# A nanobody against a STAS/SEC14 domain-containing protein

The starting design was a 115-residue nanobody (VHH), modelled against a largely helical patch on a STAS/SEC14 domain-containing protein from Alphaproteobacteria. Every structure described here, and every gain, loss or lack of change in binding, was computed rather than measured.

Target sequence: MKHAGFEIEIDRDRDILTLRYVGTLTFDVAQRALETCFSDPAVTASTLVLLDTTSAHVHEIDVSWLRRYQAYKDARGYPPQLTALVVSRYEGNQLLGQLWAAMRAMKTPESAGVFTDEQAAIDWLLERRVTPMSATMSA

Starting nanobody sequence: QVQLQESGGGLVQPGGSLRLSCAASGSTSSVLAYGWYRQPPGKQREWVATIYVFGGTEYADSVKGRFAISRDNAKNTVYLQMNDLKPEDTAVYYCNADTLYGESWGQGTQVTVSS

Here is the predicted structure of the unmutated complex.
Amino acid sequence: MKHAGFEIEIDRDRDILTLRYVGTLTFDVAQRALETCFSDPAVTASTLVLLDTTSAHVHEIDVSWLRRYQAYKDARGYPPQLTALVVSRYEGNQLLGQLWAAMRAMKTPESAGVFTDEQAAIDWLLERRVTPMSATMSA
Amino acid sequence: QVQLQESGGGLVQPGGSLRLSCAASGSTSSVLAYGWYRQPPGKQREWVATIYVFGGTEYADSVKGRFAISRDNAKNTVYLQMNDLKPEDTAVYYCNADTLYGESWGQGTQVTVSS
């Protein structure tokens, strides 16, 4: 389904939500994307997320923006989900990926991966779903 | 809550060098980026340099090639090496920590570049 600034697809067989940002990724666009995703009853805490910013302009995104975004998610009770972020090799997209991954690691260790290839991101998500983290591996 | 303490400011001649230090304490594990900002006399505070927790750095165009930001994780200290200083670099320099929970600022250290 296409929306202003983003596209959403749910693969119910694989339990993968694909969220693709297109154009300038403003906080308003990101907020509407979250609201759209989490109003769908197919989206749960166990839903795998493919997050694609390769066609987005991300120059507005810095630590403050990401902190605000996380605070919004916390206030709404949106659960963390295993997420693979696909970034372009372009300009600020690489920086955004590293910053986002660092922030996710502080909140929910091992719940996020960053990729420049979409198929690699999908493979990573599917491998993680079939091989759940054990307590002995986190020590 | 991160506490920041700058040091190393002073008076220096044009073309000289100075190294600023910013000692961080408290909840430093929550820091995503450290930054240096400066406020020239009678002007607004402006960004100078950033170092991210993953090691990446960025610089304002006005200081690129002359200033270097670095970090000593063992000491929780961020440095700004300032070379080839110019009179327009005169300012109060502030350390900033941008954390998962908010920003923290130091009290500032004066740098004066004059003959």
């Amino acid at each position: 389904m296409k929306h202003a600034g983003f596209e959403i697809e749910i693969d119910r067989d694989r339990d993968i939500l694909t969220l693709r940002y297109v154009g300038t990724l403003t906080f308003d666009v990101a907020q509407r994307a979250l609201e759209t995703c989490f109003s769908d009853p197919a989206v749960t805490a166990s839903t795998l997320v493919l997050l694609d910013t390769t066609s987005a302009h991300v120059h507005e995104i810095d630590v403050s923006w990401l902190r605000r975004y996380q605070a919004y998610k916390d206030a709404r009770g949106y659960p963390p989900q295993l997420t693979a972020l696909v970034v372009s090799r372009y300009e600020g997209n690489q920086l955004l990926g590293q910053l986002w991954a660092a922030m996710r690691a502080m909140k929910t260790p091992e719940s996020a991966g960053v990729f420049t290839d979409e198929q690699a991101a999908i493979d990573w998500l599917l491998e993680r779903r079939v091989t759940p983290m054990s307590a002995t591996m986190s020590a | 809550q991160v506490q920041l303490q700058e040091s190393g400011g002073g008076l220096v001649q044009p073309g000289g060098s100075l190294r600023l230090s910013c000692a961080a304490s408290g909840s430093t594990s929550s820091v995503l980026a450290y930054g240096w900002y400066r406020q020239p006399p009678g002007k607004q505070r402006e960004w100078v340099a950033t170092i991210y927790v993953f090691g990446g750095t960025e610089y304002a165009d006005s200081v690129k090639g002359r200033f270097a930001i670095s970090r000593d994780n063992a000491k929780n200290t961020v440095y700004l090496q300032m070379n080839d200083l110019k009179p327009e670099d005169t300012a109060v320099y502030y350390c900033n920590a941008d954390t998962l929970y908010g920003e923290s600022w130091g009290q500032g250290t004066q740098v004066t570049v004059s003959s």

Residues are numbered sequentially along each chain, without an antibody numbering scheme. All three binding loops reached the target. In CDR1, Leu32 lay against the target's Val63, Ala102, Met103 and Met106. In CDR2, Tyr52 and Phe54 covered the target's Leu95 and Leu99, with Phe54 also reaching Gln98. In CDR3, Asp98 rested on the target's Val63 and formed a salt bridge with its Arg67. The backbone of neighbouring Thr99 hydrogen-bonded to that arginine, and Leu100 met the target's Met103 and Lys107.

Each mutant carried one or more replacements in the nanobody and was compared with the baseline, the best design up to that point.

## Around the target's Arg67 and Val63

The G102D mutant's predicted affinity for the target was essentially maintained. Gly102, in CDR3, had only grazed the target's Arg67, whereas Asp102 made a backbone hydrogen bond to it. An acid beside an arginine looks attractive, but no salt bridge appeared, and a hydrogen bond at an exposed site may do little more than replace one to water. The starting design remained the baseline.

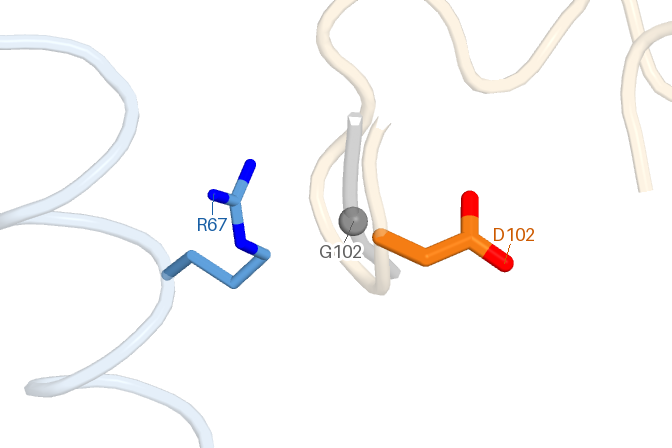
G102D beside the target's Arg67, with the old side chain in gray, the new one in orange and target residues in blue. Throughout, dashed lines are the polar contacts of just the one model drawn; the text counts only contacts that most of the models share.

With L32F+D98R, the nanobody was predicted to bind far more loosely. The mutant could not be placed reliably on the target, so its new contacts were unknown. Phenylalanine may have been too bulky for Leu32's place among the target's Val63, Ala102 and methionines, while Arg98 put a positive charge where an acid had paired with the target's Arg67. Either could explain the loss, and neither was kept.

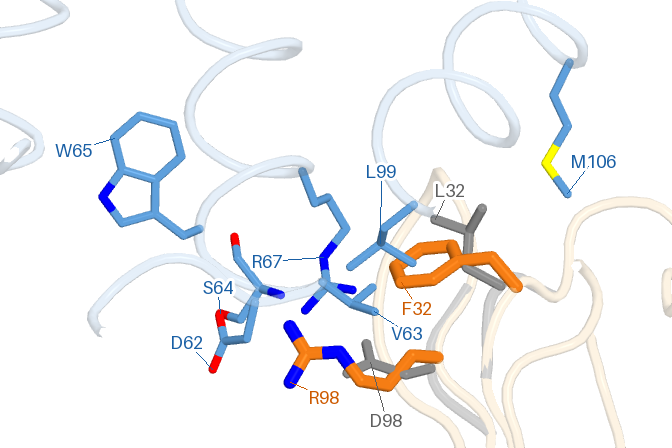
L32F+D98R laid onto the earlier design's pose, near target residues including Val63, Arg67, Leu99 and Met106.

L32M alone was about neutral for predicted binding. Met32 preserved all of the leucine's contacts and also reached the target's Leu99. A flexible hydrophobic chain of similar volume apparently suited this nonpolar surface, but the extra reach brought no clear benefit, and Leu32 stayed.

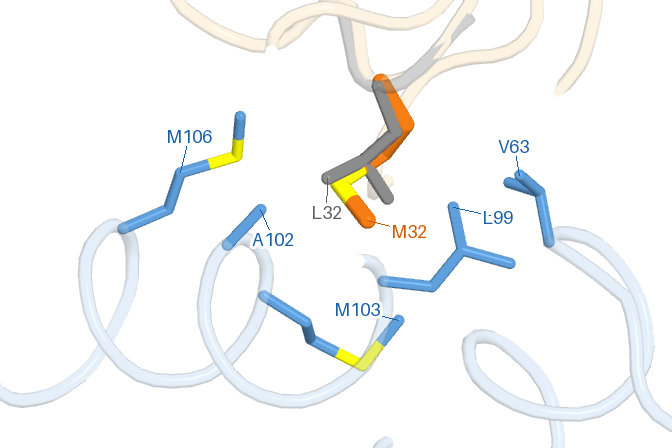
L32M among the target's Val63, Leu99, Ala102, Met103 and Met106.

## CDR2 and the target's Leu95 and Leu99

The F54L+D98W mutant's computed affinity fell sharply, and its position on the target became uncertain. Leucine offered less surface than the Phe54 ring that had covered the target's Leu95, Gln98 and Leu99. At position 98, tryptophan added bulk and removed the charge needed to pair with the target's Arg67. The effects could not be separated, and the pair was dropped.

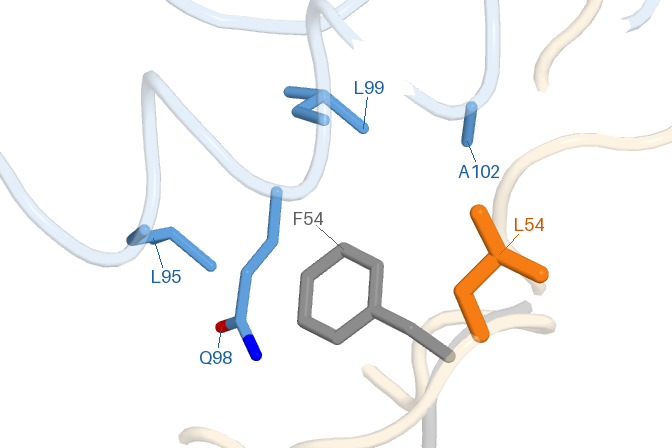
F54L, with the mutant laid onto the earlier design's pose, near the target's Leu95, Gln98, Leu99 and Ala102.

The single replacement F54S also gave much looser predicted binding, with no dependable model of the complex. Here the loss could be assigned to one position. A small, polar serine could hardly cover the target's Leu95 and Leu99 as the ring had, which suggested that burying these leucines mattered a great deal. Phe54 was retained.

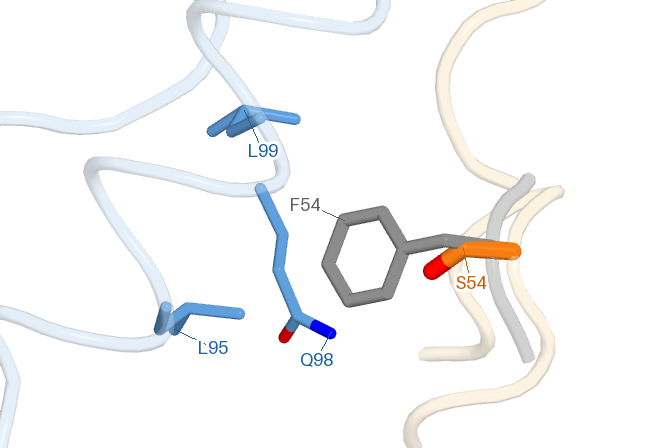
F54S laid onto the earlier design's pose, facing the target's Leu95, Gln98 and Leu99.

Y52L+D98R was predicted to hinder binding severely, and the mutant found no convincing placement. It gave up the Tyr52 ring over the target's Leu95 and Leu99, and again set an arginine opposite the target's Arg67. Every mutant so far without the acid at position 98 had fared badly, but each had carried a second replacement, so the case for that charge remained circumstantial. The baseline was unchanged.

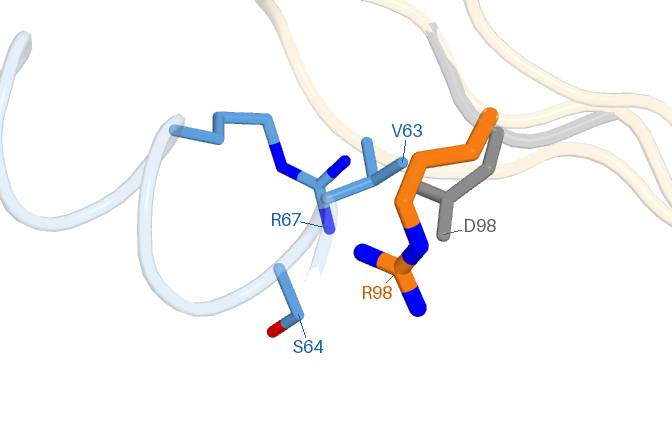
D98R, with the mutant laid onto the earlier design's pose, beside the target's Val63, Ser64 and Arg67.

## CDR1 and CDR3 near the target's methionines

Predicted affinity decreased greatly for L32F+L100I, whose binding geometry was left unresolved. Leu100 had lain against the target's Met103 and Lys107, and isoleucine, although the same size, branches closer to the backbone and may have fitted differently. L32F had now appeared in two poor mutants, whereas methionine had been tolerated there. That hinted at too little room for a rigid ring, although L32F was never tested alone. Both leucines stayed.

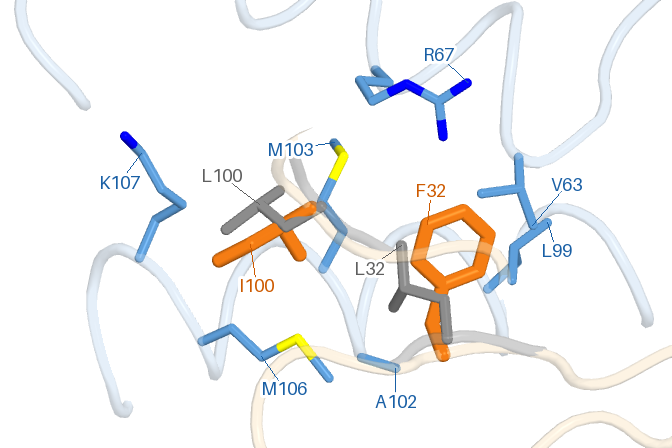
L32F+L100I laid onto the earlier design's pose, near target residues including Val63, Met103, Met106 and Lys107.

With T99P, the nanobody was expected to bind far more weakly, and no trustworthy complex emerged. Thr99 had used its backbone to hydrogen-bond to the target's Arg67. Proline lacks a backbone NH and restricts the chain's shape, so it may have distorted CDR3 and displaced the adjacent Asp98 and Leu100. It was not adopted.

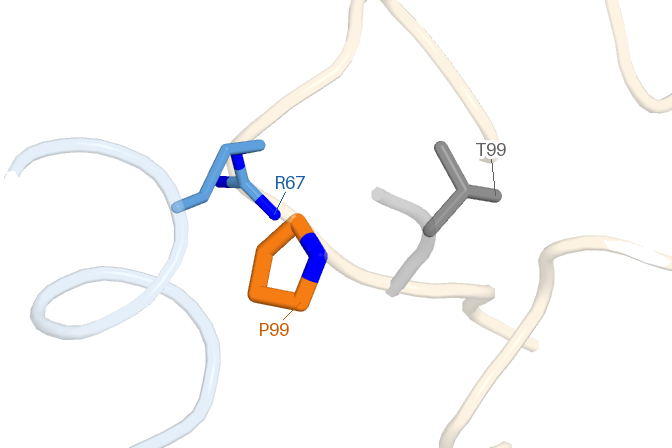
T99P laid onto the earlier design's pose, next to the target's Arg67.

S30N+T99L was strongly unfavorable for predicted binding, again without a well-defined placement. Ser30, in CDR1, had only brushed the target's Met106, and leucine could in principle have kept Thr99's backbone hydrogen bond. The old contacts therefore did not explain the loss. A change in the shape of either loop was possible, and both replacements were discarded.

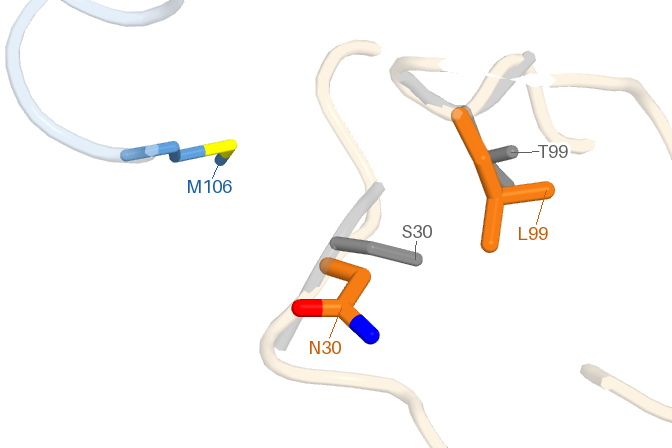
S30N+T99L, with the target's Met106 shown.

The S30Y+V31F mutant's predicted affinity decreased, though less drastically. Ser30 and Val31 had both sat at the fringe of the interface, just reaching the target's Met106. Aromatic rings often sit well against methionine, but this mutant could not be positioned with confidence, so there was no evidence that these did. They may instead have crowded CDR1, and they were not kept.

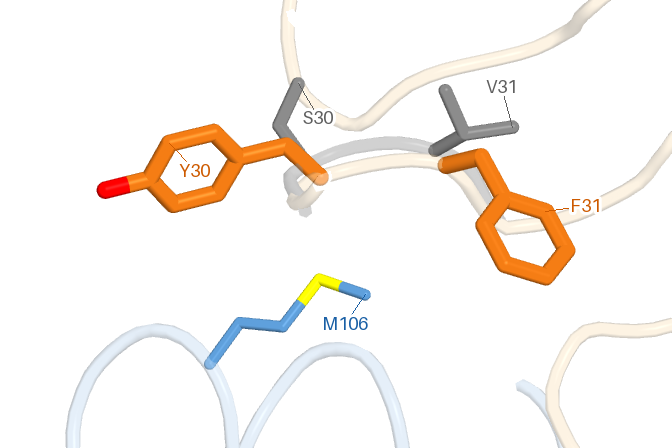
S30Y+V31F near the target's Met106.

## The flanks of the site, from the target's Asp62 to Arg67

With E58K, the nanobody was predicted to bind more tightly. Glu58, in the CDR2 region, had made only glancing contact with the target's Leu95, whereas Lys58 settled against it, as lysine's long hydrocarbon stem allows. The replacement also turned a negative charge into a positive one near the target's Asp62. That plausibly relieved repulsion, although no salt bridge was seen in this model. The E58K mutant became the baseline.

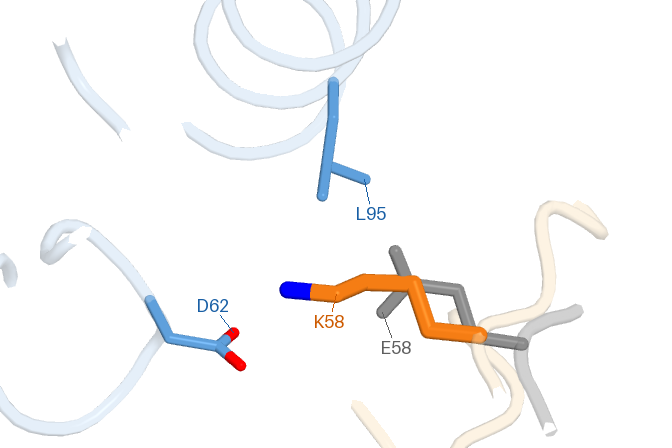
E58K beside the target's Asp62 and Leu95.

On this new baseline, T99S made little difference to predicted binding. Ser99 kept the backbone hydrogen bond to the target's Arg67, and the nanobody's Leu100 gained contact with the target's Met106. Threonine's methyl group thus seemed dispensable. Taken with the proline and leucine mutants, this suggested that a small polar residue suited the loop here. With no clear gain, Thr99 stayed.

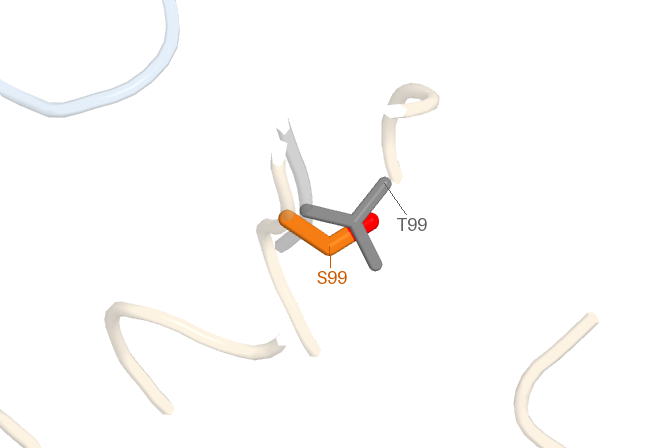
T99S in close-up, with no target residue near enough to be drawn.

The Y52K mutant's computed affinity dropped steeply, and its fit to the target could not be established. In the baseline, Tyr52 both covered the target's Leu95 and Leu99 and hydrogen-bonded to its Asp62. Lysine might have paired with that aspartate, but it had no broad ring to lay over the leucines. The charge that had been favorable at position 58 was probably a poor match for this more hydrophobic spot, and Tyr52 was retained.

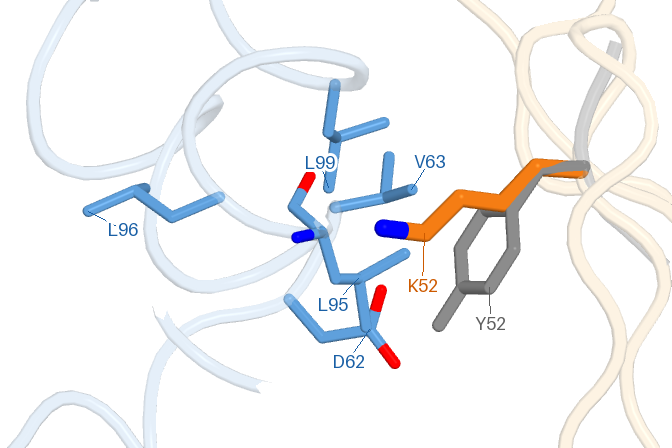
Y52K laid onto the earlier design's pose, near target residues including Asp62, Leu95 and Leu99.

D98E+G102L gave tighter predicted binding. Glu98 preserved the aspartate's contact with the target's Val63 and its salt bridge to Arg67, while Leu102, like the glycine before it, scarcely met that arginine. The differences appeared elsewhere. The nanobody's Val53 came against the target's Met106, Lys58 formed a salt bridge with Asp62, and Leu100 reached Leu66, while Thr99 lost its backbone hydrogen bond to Arg67.

The longer acid, or a CDR3 less flexible without its glycine, may have let the nanobody settle differently, but neither replacement could be credited alone. Both were carried forward with E58K as the new baseline.

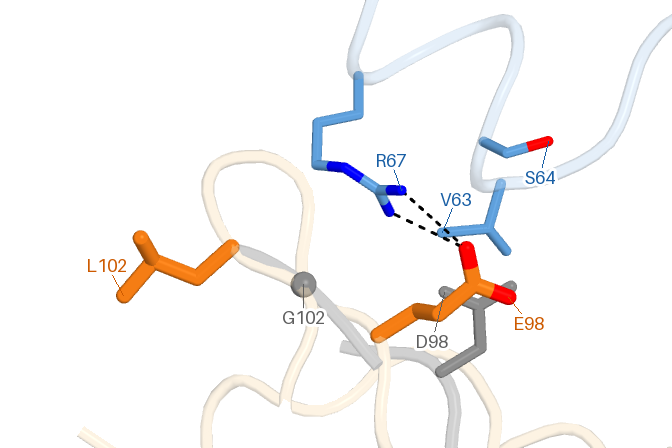
D98E+G102L beside the target's Val63, Ser64 and Arg67.

A33L+K58I was predicted to hinder binding greatly. Leu33, in CDR1, made no more than the alanine's marginal contact with the target's Val63. Ile58 lay against the target's Leu95 but could not keep the lysine's salt bridge to Asp62. The nanobody's Tyr52 also lost its hydrogen bond and packing with Asp62, and Leu32 came away from Val63. Backbone hydrogen bonds from Thr99 and Leu100 to the target's Arg67 appeared but evidently did not compensate. Losing the hold on Asp62 was a plausible cause, although the added bulk of Leu33 may also have shifted the nanobody. Neither replacement was kept.

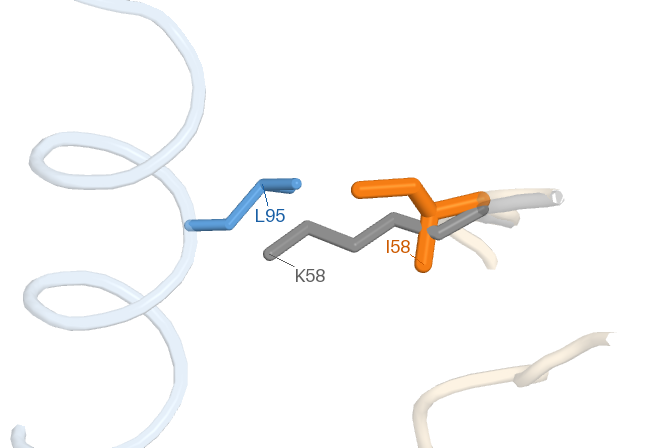
K58I near the target's Leu95, with the old binder laid onto the new pose.

## The final design and what the target wants

The best design overall was E58K+D98E+G102L. It was predicted to bind far better than the starting nanobody, and its interface was modelled with confidence.

Final nanobody sequence: QVQLQESGGGLVQPGGSLRLSCAASGSTSSVLAYGWYRQPPGKQREWVATIYVFGGTKYADSVKGRFAISRDNAKNTVYLQMNDLKPEDTAVYYCNAETLYLESWGQGTQVTVSS

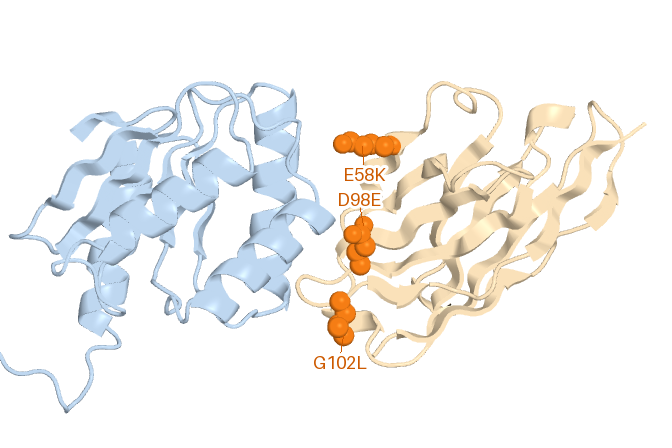
The whole final complex, with the target in pale blue, the nanobody in pale orange and the side chains that differ from the start as orange spheres.

The predictions favored a hydrophobic centre flanked by complementary charges. At the centre, the nanobody's Tyr52 and Phe54 laid aromatic rings over the target's Leu95 and Leu99. Position 32 suited leucine or methionine against the target's Val63, Met103 and Met106. Val53 added contact with the target's Met106, and Leu100 met its Leu66, Gln70 and Met103, with Tyr101 also touching Gln70.

On one flank, the models favored lysine at position 58 and the Tyr52 hydroxyl facing the target's Asp62. On the other, they favored an acid at position 98 facing the target's Arg67, which also paired with the nanobody's Glu103 in the final design. Position 99 accepted threonine or serine, and extra backbone hydrogen bonds to Arg67 were no guide to better predicted binding.

The clearest replacements to avoid, each tested alone, were serine at position 54, lysine at 52 and proline at 99. With less certainty, because they came in pairs, the predictions also argued against giving up the charges at 58 and 98 and against crowding positions 30 to 33 with larger side chains.